Interviewer: The target is a DUF1456 family protein from Ferrimonas, possibly one domain of it: MINNDVLRMVRDLLEYDDATMTDVFALAEHTIDVDTVHAMLLTNGDQNYQKCDDELLATFLNGLINKLRGKKEGALPLAETHINNNGVFMKLRIALNLQAEQVLETLALGGVELSKHELSAFFRKPNNKHYRDCNDATLVAFLRGAALR

The starting minibinder is: MSYFDKYSFDELDDMLDAYFDYAEEHGLDSDLLDDIDEALLRLSEIAEYGDTPQRPVEEQYFNEKLERLERIMQ

Here is the predicted structure of the unmutated complex.
Amino acid sequence: MINNDVLRMVRDLLEYDDATMTDVFALAEHTIDVDTVHAMLLTNGDQNYQKCDDELLATFLNGLINKLRGKKEGALPLAETHINNNGVFMKLRIALNLQAEQVLETLALGGVELSKHELSAFFRKPNNKHYRDCNDATLVAFLRGAALR
Amino acid sequence: MSYFDKYSFDELDDMLDAYFDYAEEHGLDSDLLDDIDEALLRLSEIAEYGDTPQRPVEEQYFNEKLERLERIMQ
């Protein structure tokens, strides 16, 4: 699963058009033209496809948090230059304002059943010995379940 | 008395990590620990992504749960 797949699944989940997706980037103080956003929403086989790198995905997800949670007092965190599935999952959970029980229900709707303990392992610091890598299937299940809520 | 007056988020995370190790080593149920860990995660979200009026309520919940855990572990 590539970063562009995450963008498309979030667009589909929230039913955003290209202009709205562009505004999400702007909420993270990143100006991007709508044609670039459109190109990143194309499939990898399209002639006009444009890759979304990790920093750009993290920027989008920070903007999504601001859009869905409202911009709060305090500095917006800088976007990570590298982001894995755990980081993507964390930002999506924050944006959608879901607690552990709701995340587990969302995963179950998407076909993945985890215990609360297994879920918490995704959100620990990467250097924690109880940290667990989130695989693509789990992240996809969360996004599919979120669309079904 | 708040654990947040004595400890940083990193220190509390380390304390919870040690309690998880102990529970795993002794085959103990982790339900209370999972609740405490989730509360610390919510508080770190408030600190990182914006302050909310719910921070005192979340801190009280965390403090009550961790106090209970520490009494059980004595």

Designer: All structures and binding outcomes here are computed predictions, not experimental measurements.

Interviewer: The binder's Leu41, in helix 2, rests against target Met90 and Phe123. Would L41I outcompete the starting sequence?

Designer: Plausibly not; they look evenly matched in the predictions. Isoleucine keeps Phe123 and trades Met90 for Ser120, so a similar hydrophobe seems to serve equally. Leucine stays.

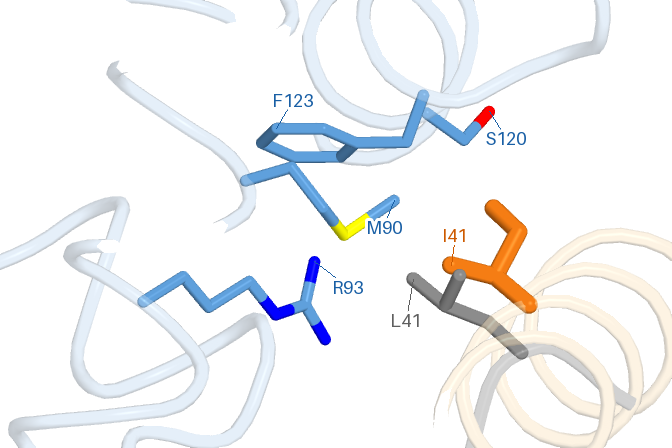
L41I near target Met90, Ser120 and Phe123, with the old side chain gray, the new orange and the target's residues blue. The close-ups each come from a single predicted structure, whose polar contacts are dashed; the description keeps to bonds found in a majority of the models.

Interviewer: In binder helix 1, Phe20 touches target His117, Arg124 and His130. Is binding preserved, improved or reduced following F20Y?

Designer: Preserved, by prediction. The ring keeps the same neighbors, while binder Asp17 loses its hydrogen bond to target Asn128. The mutation is not kept.

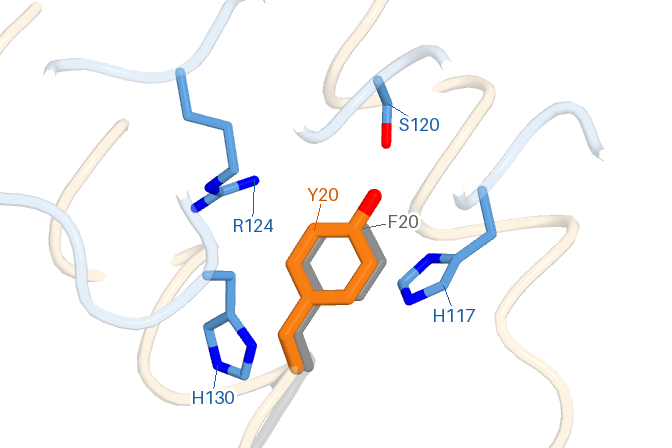
F20Y beside target His117, Arg124 and His130.

Interviewer: The binder's Asp37, in helix 2, forms a salt bridge with target Arg124. Does D37H help or hurt?

Designer: It is predicted to help. Histidine hydrogen-bonds to target Ser120 and lies against it, Phe123 and Arg124. A polar ring probably fills this spot better than a small acid. This becomes the parent sequence.

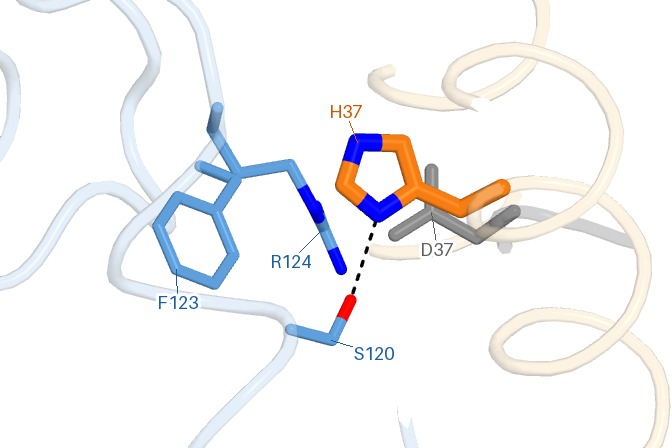
D37H with target Ser120, Phe123 and Arg124.

Interviewer: Binder Asp21, in helix 1, touches and hydrogen-bonds to target His130. Does D21S raise, lower or preserve binding?

Designer: It preserves predicted binding. Serine makes less contact but retains the hydrogen bonding, which may be enough. Aspartate stays.

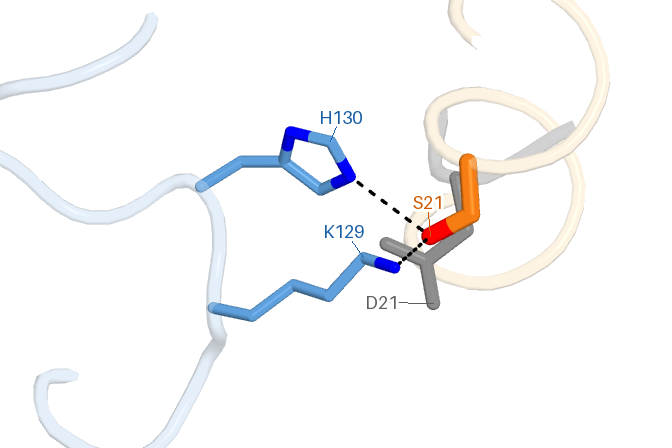
D21S near target Lys129 and His130.

Interviewer: What would you anticipate from H37R/E45G/K65R/E67A? Binder His37 holds the spot just described, and Glu45 pairs with target Arg69 and touches Ile94. Binder positions 65 and 67, in helix 3, have no steady contact.

Designer: A steep predicted decline, with no reliable placement on the target. Arginine might repel target Arg124, and glycine might loosen helix 2, but neither is isolated. The parent sequence stands.

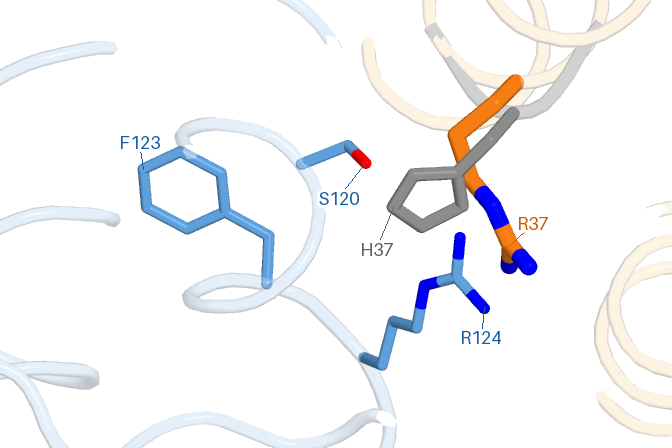
H37R with target Ser120, Phe123 and Arg124.

Interviewer: Would D14Y/E38M/E45Y/A47S be a gain or a loss? The binder's Asp14, Glu38 and Glu45 pair with target Lys125, Arg93 and Arg69, respectively. Glu38 also bonds to the target's Ala100 backbone, and binder Ala47's backbone to target Lys72.

Designer: A predicted loss, so it is dropped. Tyr14 has no steady partner, Met38 nestles among target Arg93, Ala100, Leu119 and Phe123, Tyr45 meets Met90 and Ile94, and Ser47 keeps the backbone bond. The added nonpolar contact may not repay the lost charge pairing.

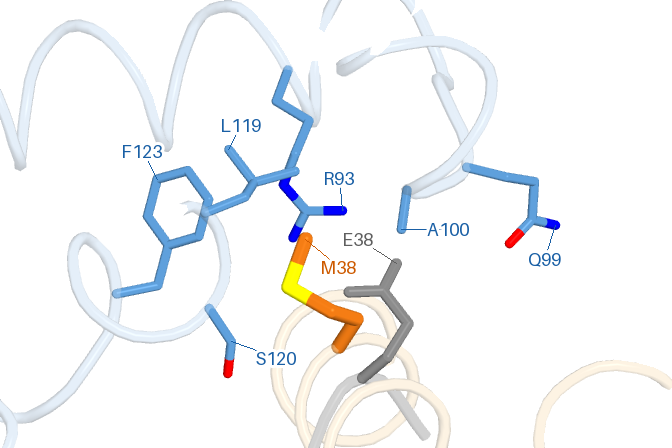
E38M among target Arg93, Ala100, Leu119 and Phe123.

Interviewer: With His37 in place, binder Phe20 still touches target His117, Arg124 and His130. Would F20Y outcompete this parent sequence?

Designer: Yes, the predictions suggest it would, and it is kept. The ring's partners are unchanged, so the contacts don't explain the gain. Its value may depend on His37, which shares target Arg124 with it.

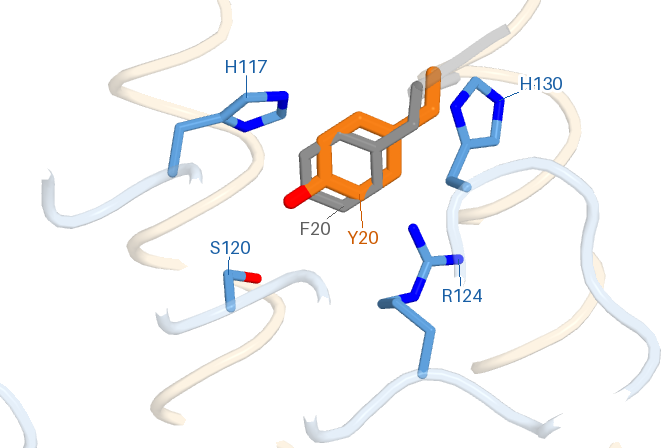
F20Y with target His117, Ser120, Arg124 and His130.

Interviewer: In the binder, Glu38 engages target Arg93 and Ala100, and Glu45 engages Arg69 and Ile94. How does binding fare following E38D/E45A?

Designer: It is predicted to improve, and both carry forward. Asp38 keeps the salt bridge and backbone bond, while Ala45 retains only Ile94. Binder Tyr49 gains hydrogen bonds to target Asn62 and Lys91. Shorter side chains may let helix 2 settle better, though neither mutation can be credited alone.

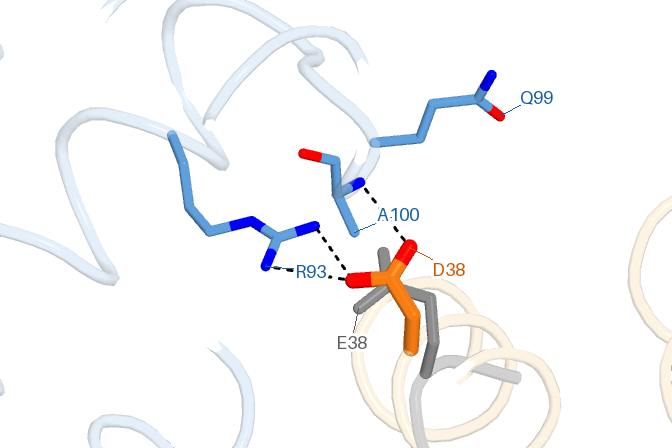
E38D near target Arg93, Gln99 and Ala100.

Interviewer: Binder Asp17 pairs with target Arg124 and hydrogen-bonds to Asn128. Binder Glu48 touches target Pro77 and has a backbone bond with Lys72. Does D17R/E48Q help or hurt?

Designer: It hurts badly in the predictions, which find no trustworthy binding arrangement. Arginine facing target Arg124 is a plausible cause, but the glutamine could contribute. Neither is kept.

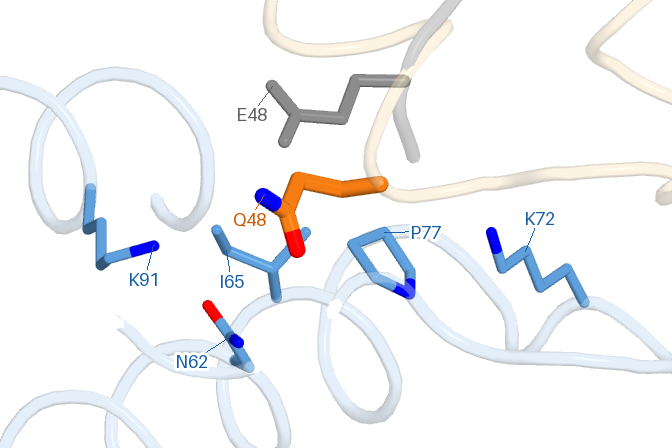
E48Q near target Asn62, Lys72 and Pro77.

Interviewer: What does D13E/D14E/R42K/D51S do to binding? In the binder, Asp13 pairs with target Arg124 and Lys125, Asp14 grazes Lys125, Arg42 touches Gln99, and the loop residue Asp51 pairs with Arg69.

Designer: It lowers predicted binding sharply and is discarded. Glu13 keeps only Lys125, Glu14 has no steady contact, Lys42 just brushes Gln99, and Ser51 touches Arg69 without a salt bridge. Side-chain geometry may matter even where charge is conserved, but the blame can't be divided.

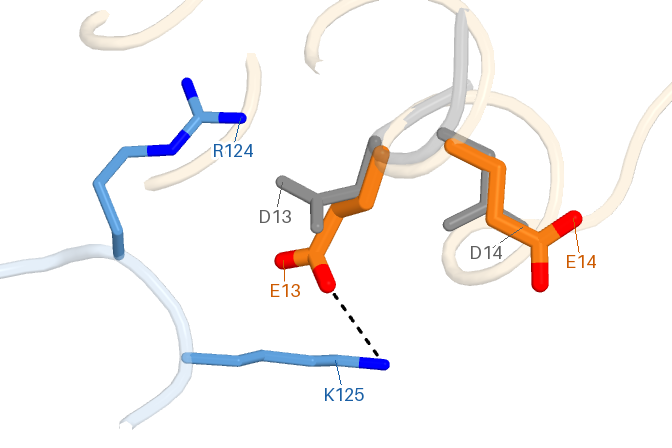
D13E/D14E beside target Arg124 and Lys125.

Interviewer: What would you expect from L28A/H37Y/D38Y/Q60Y? Binder His37 sits against target Ser120, Phe123 and Arg124, and Asp38 holds Arg93 and Ala100. Binder Leu28 and Gln60 have no steady partners.

Designer: A large predicted decline, with the binder docking differently. Tyr37 moves to target Glu80, Met90 and Ile94, and Tyr38 to Leu76, Pro77 and Ile94, while Ala28 and Tyr60 stay unengaged. The bulky rings may not fit the original site. The parent sequence stands.

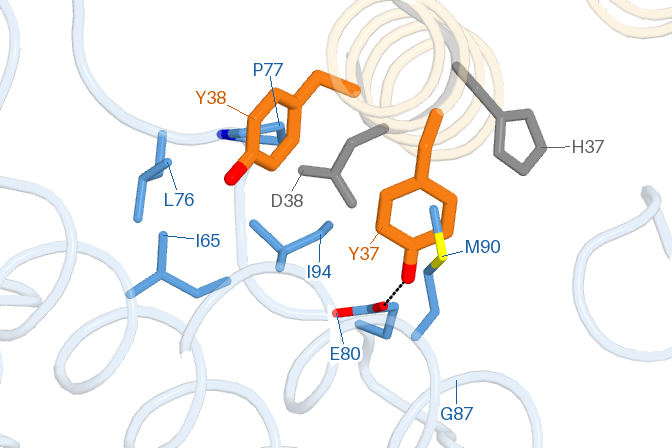
H37Y/D38Y near target Leu76, Pro77, Glu80, Met90 and Ile94, with the old binder laid onto the new pose.

Interviewer: Binder Asp51 has that salt bridge with target Arg69. Would D51N alone be a gain or a loss?

Designer: Neither, by prediction. Asparagine makes no steady contact, which suggests the bridge is dispensable. Aspartate stays.

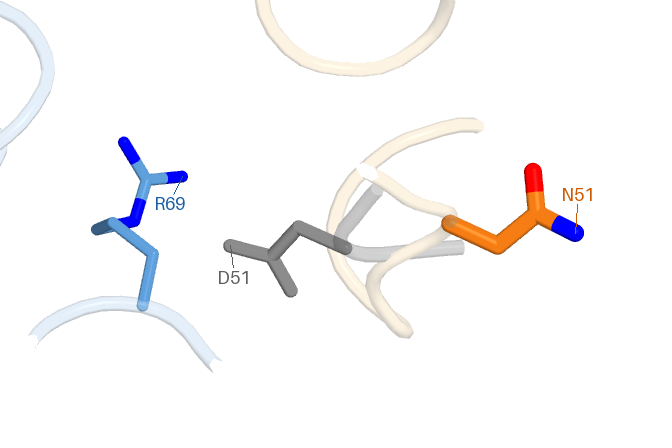
D51N beside target Arg69.

Interviewer: Binder Glu48 contacts target Lys72 and Pro77. Binder Tyr49 bonds to target Asn62 and Lys91 and lies against Ile65, Pro77 and Ile94. Would E48W/Y49I outcompete the parent sequence?

Designer: No, it is expected to lose, and is dropped. Trp48 covers target Asn62, Ile65 and Pro77, but Ile49 touches only Arg69. Tryptophan probably can't replace the tyrosine's combination of packing and hydrogen bonding.

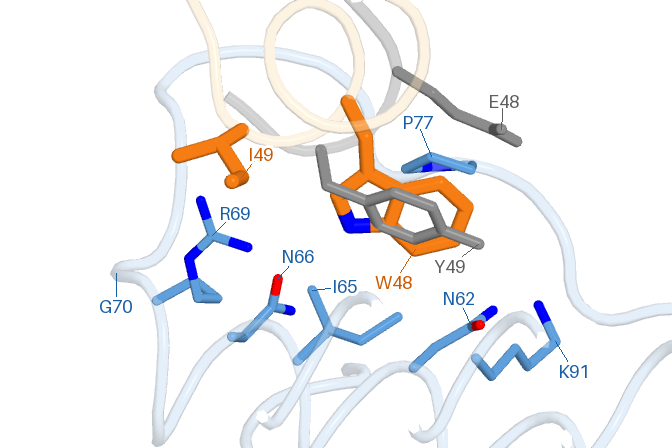
E48W/Y49I among target Asn62, Ile65, Arg69 and Pro77.

Interviewer: The binder's loop residue Thr52 has no steady target contact. Is binding preserved, improved or reduced following T52G?

Designer: Preserved, according to the predictions. Glycine makes no steady contact either, so little seems at stake. Threonine stays.

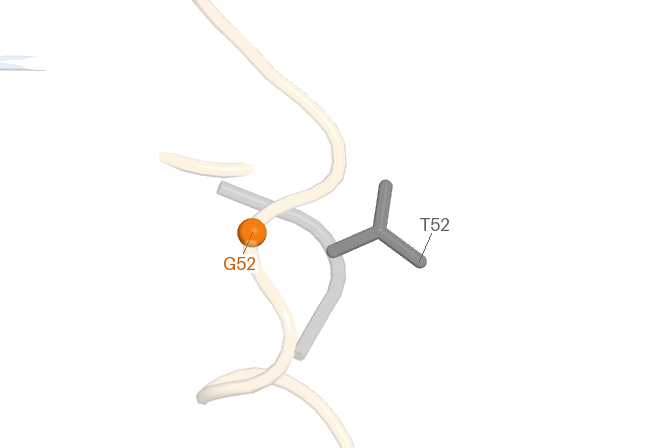
T52G, with no target residue close enough to draw.

Interviewer: Binder His37 hydrogen-bonds to target Arg124, besides touching Ser120 and Phe123. Does H37V help or hurt?

Designer: It is predicted to hurt greatly. Valine touches only Arg124, and binder Asp35 and Arg42 end up near like charges, target Glu101 and Arg93. Histidine's reach and polarity probably keep the helix seated, and it stays.

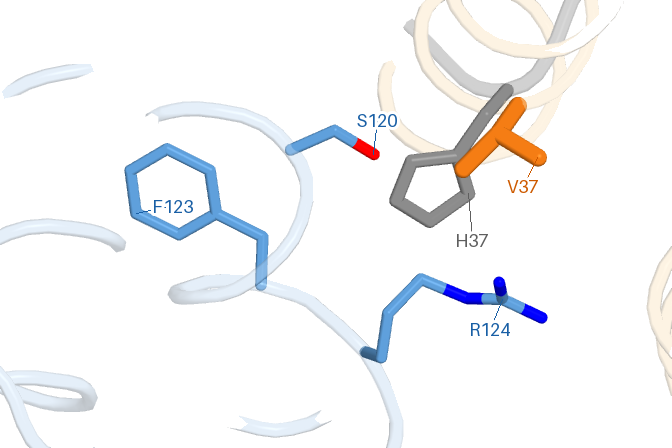
H37V with target Ser120, Phe123 and Arg124.

Interviewer: Does D51N/T52G/R55K/E58I raise, lower or preserve binding? Binder Asp51 pairs with target Arg69, while Thr52 and the helix 3 residues Arg55 and Glu58 lack steady contacts.

Designer: It raises predicted binding, giving a new parent sequence. Asn51 touches target Gly70 and hydrogen-bonds to its backbone, while the others stay unengaged. Binder Asp14 gains a bridge to target Lys125, and Arg42 a bond to Gln99. Each loop mutation was neutral alone, so perhaps glycine lets asparagine reach, or the helix 3 mutations act indirectly.

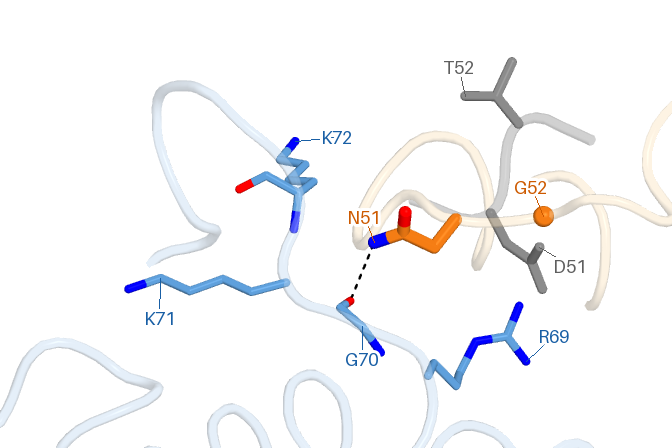
D51N/T52G near target Arg69, Gly70, Lys71 and Lys72.

Interviewer: Binder Asp21 now pairs with target Lys129 and bonds to His130, while the binder's loop residue Gly50 skims Arg69 and Lys72. What would you anticipate from D21T/G50D?

Designer: A large predicted decline, so neither is kept. Thr21 merely touches Lys129. Asp50 bridges to target Arg69, but binder Asn51 no longer rests on Gly70, and Asp35 and Asp38 sit near the target's like-charged Glu101. Losing the His130 bond, which serine retained, or stiffening the loop could be responsible.

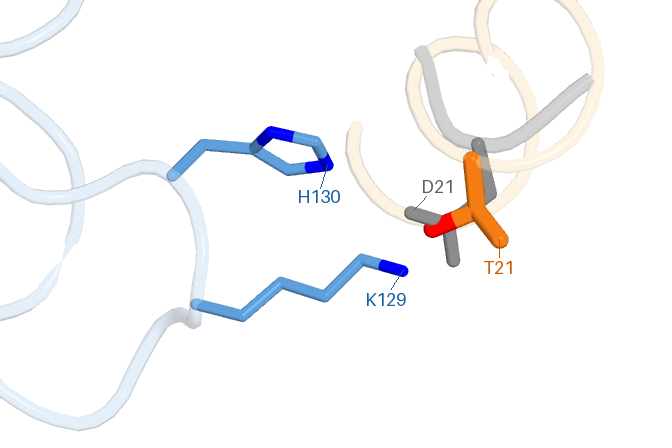
D21T near target Lys129 and His130.

Interviewer: Binder Asp17 pairs with target Arg124 and bonds to Asn128. Would D17T be a gain or a loss?

Designer: Neither, in the predictions. Threonine hydrogen-bonds to both, though binder Asp14 loses its bridge to target Lys125. A small polar residue seems sufficient, but aspartate stays.

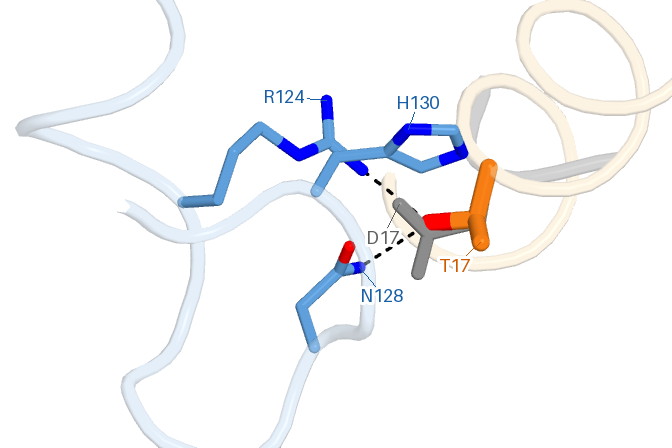
D17T with target Arg124, Asn128 and His130.

Interviewer: Which design is best overall?

Designer: The one carrying F20Y/D37H/E38D/E45A/D51N/T52G/R55K/E58I, predicted to bind far better than the start, with a confidently modelled interface: MSYFDKYSFDELDDMLDAYYDYAEEHGLDSDLLDDIHDALLRLSAIAEYGNGPQKPVIEQYFNEKLERLERIMQ

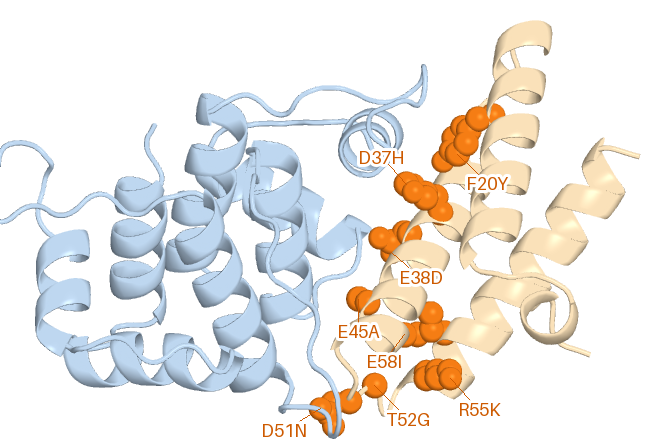
The final complex, with the target pale blue, the binder pale orange and side chains that differ from the start as orange spheres.

Interviewer: What does this target want from a binder?

Designer: The predictions favor acids facing its basic surface: binder positions 10, 13 and 14 toward target Lys125, 21 and 24 toward Lys129, 31 and 35 toward Lys116, and 38 toward Arg93. At binder 17 and 21, a small neutral residue can serve if it keeps the hydrogen bonds.

The clearest preference is histidine at binder 37, against target Ser120, Phe123 and Arg124, accompanied by Tyr20. Further along the binder, the predictions favor leucine or isoleucine at 41, alanine at 45 together with Asp38, and Tyr49 against target Ile65, Pro77 and Ile94. Asn51 reaches the target's backbone, with a gain only in combination.

They disfavor valine at binder 37. More tentatively, since these came in groups, avoid arginine facing target Arg124, bulky residues at binder 38, and replacing Tyr49 or Gly50.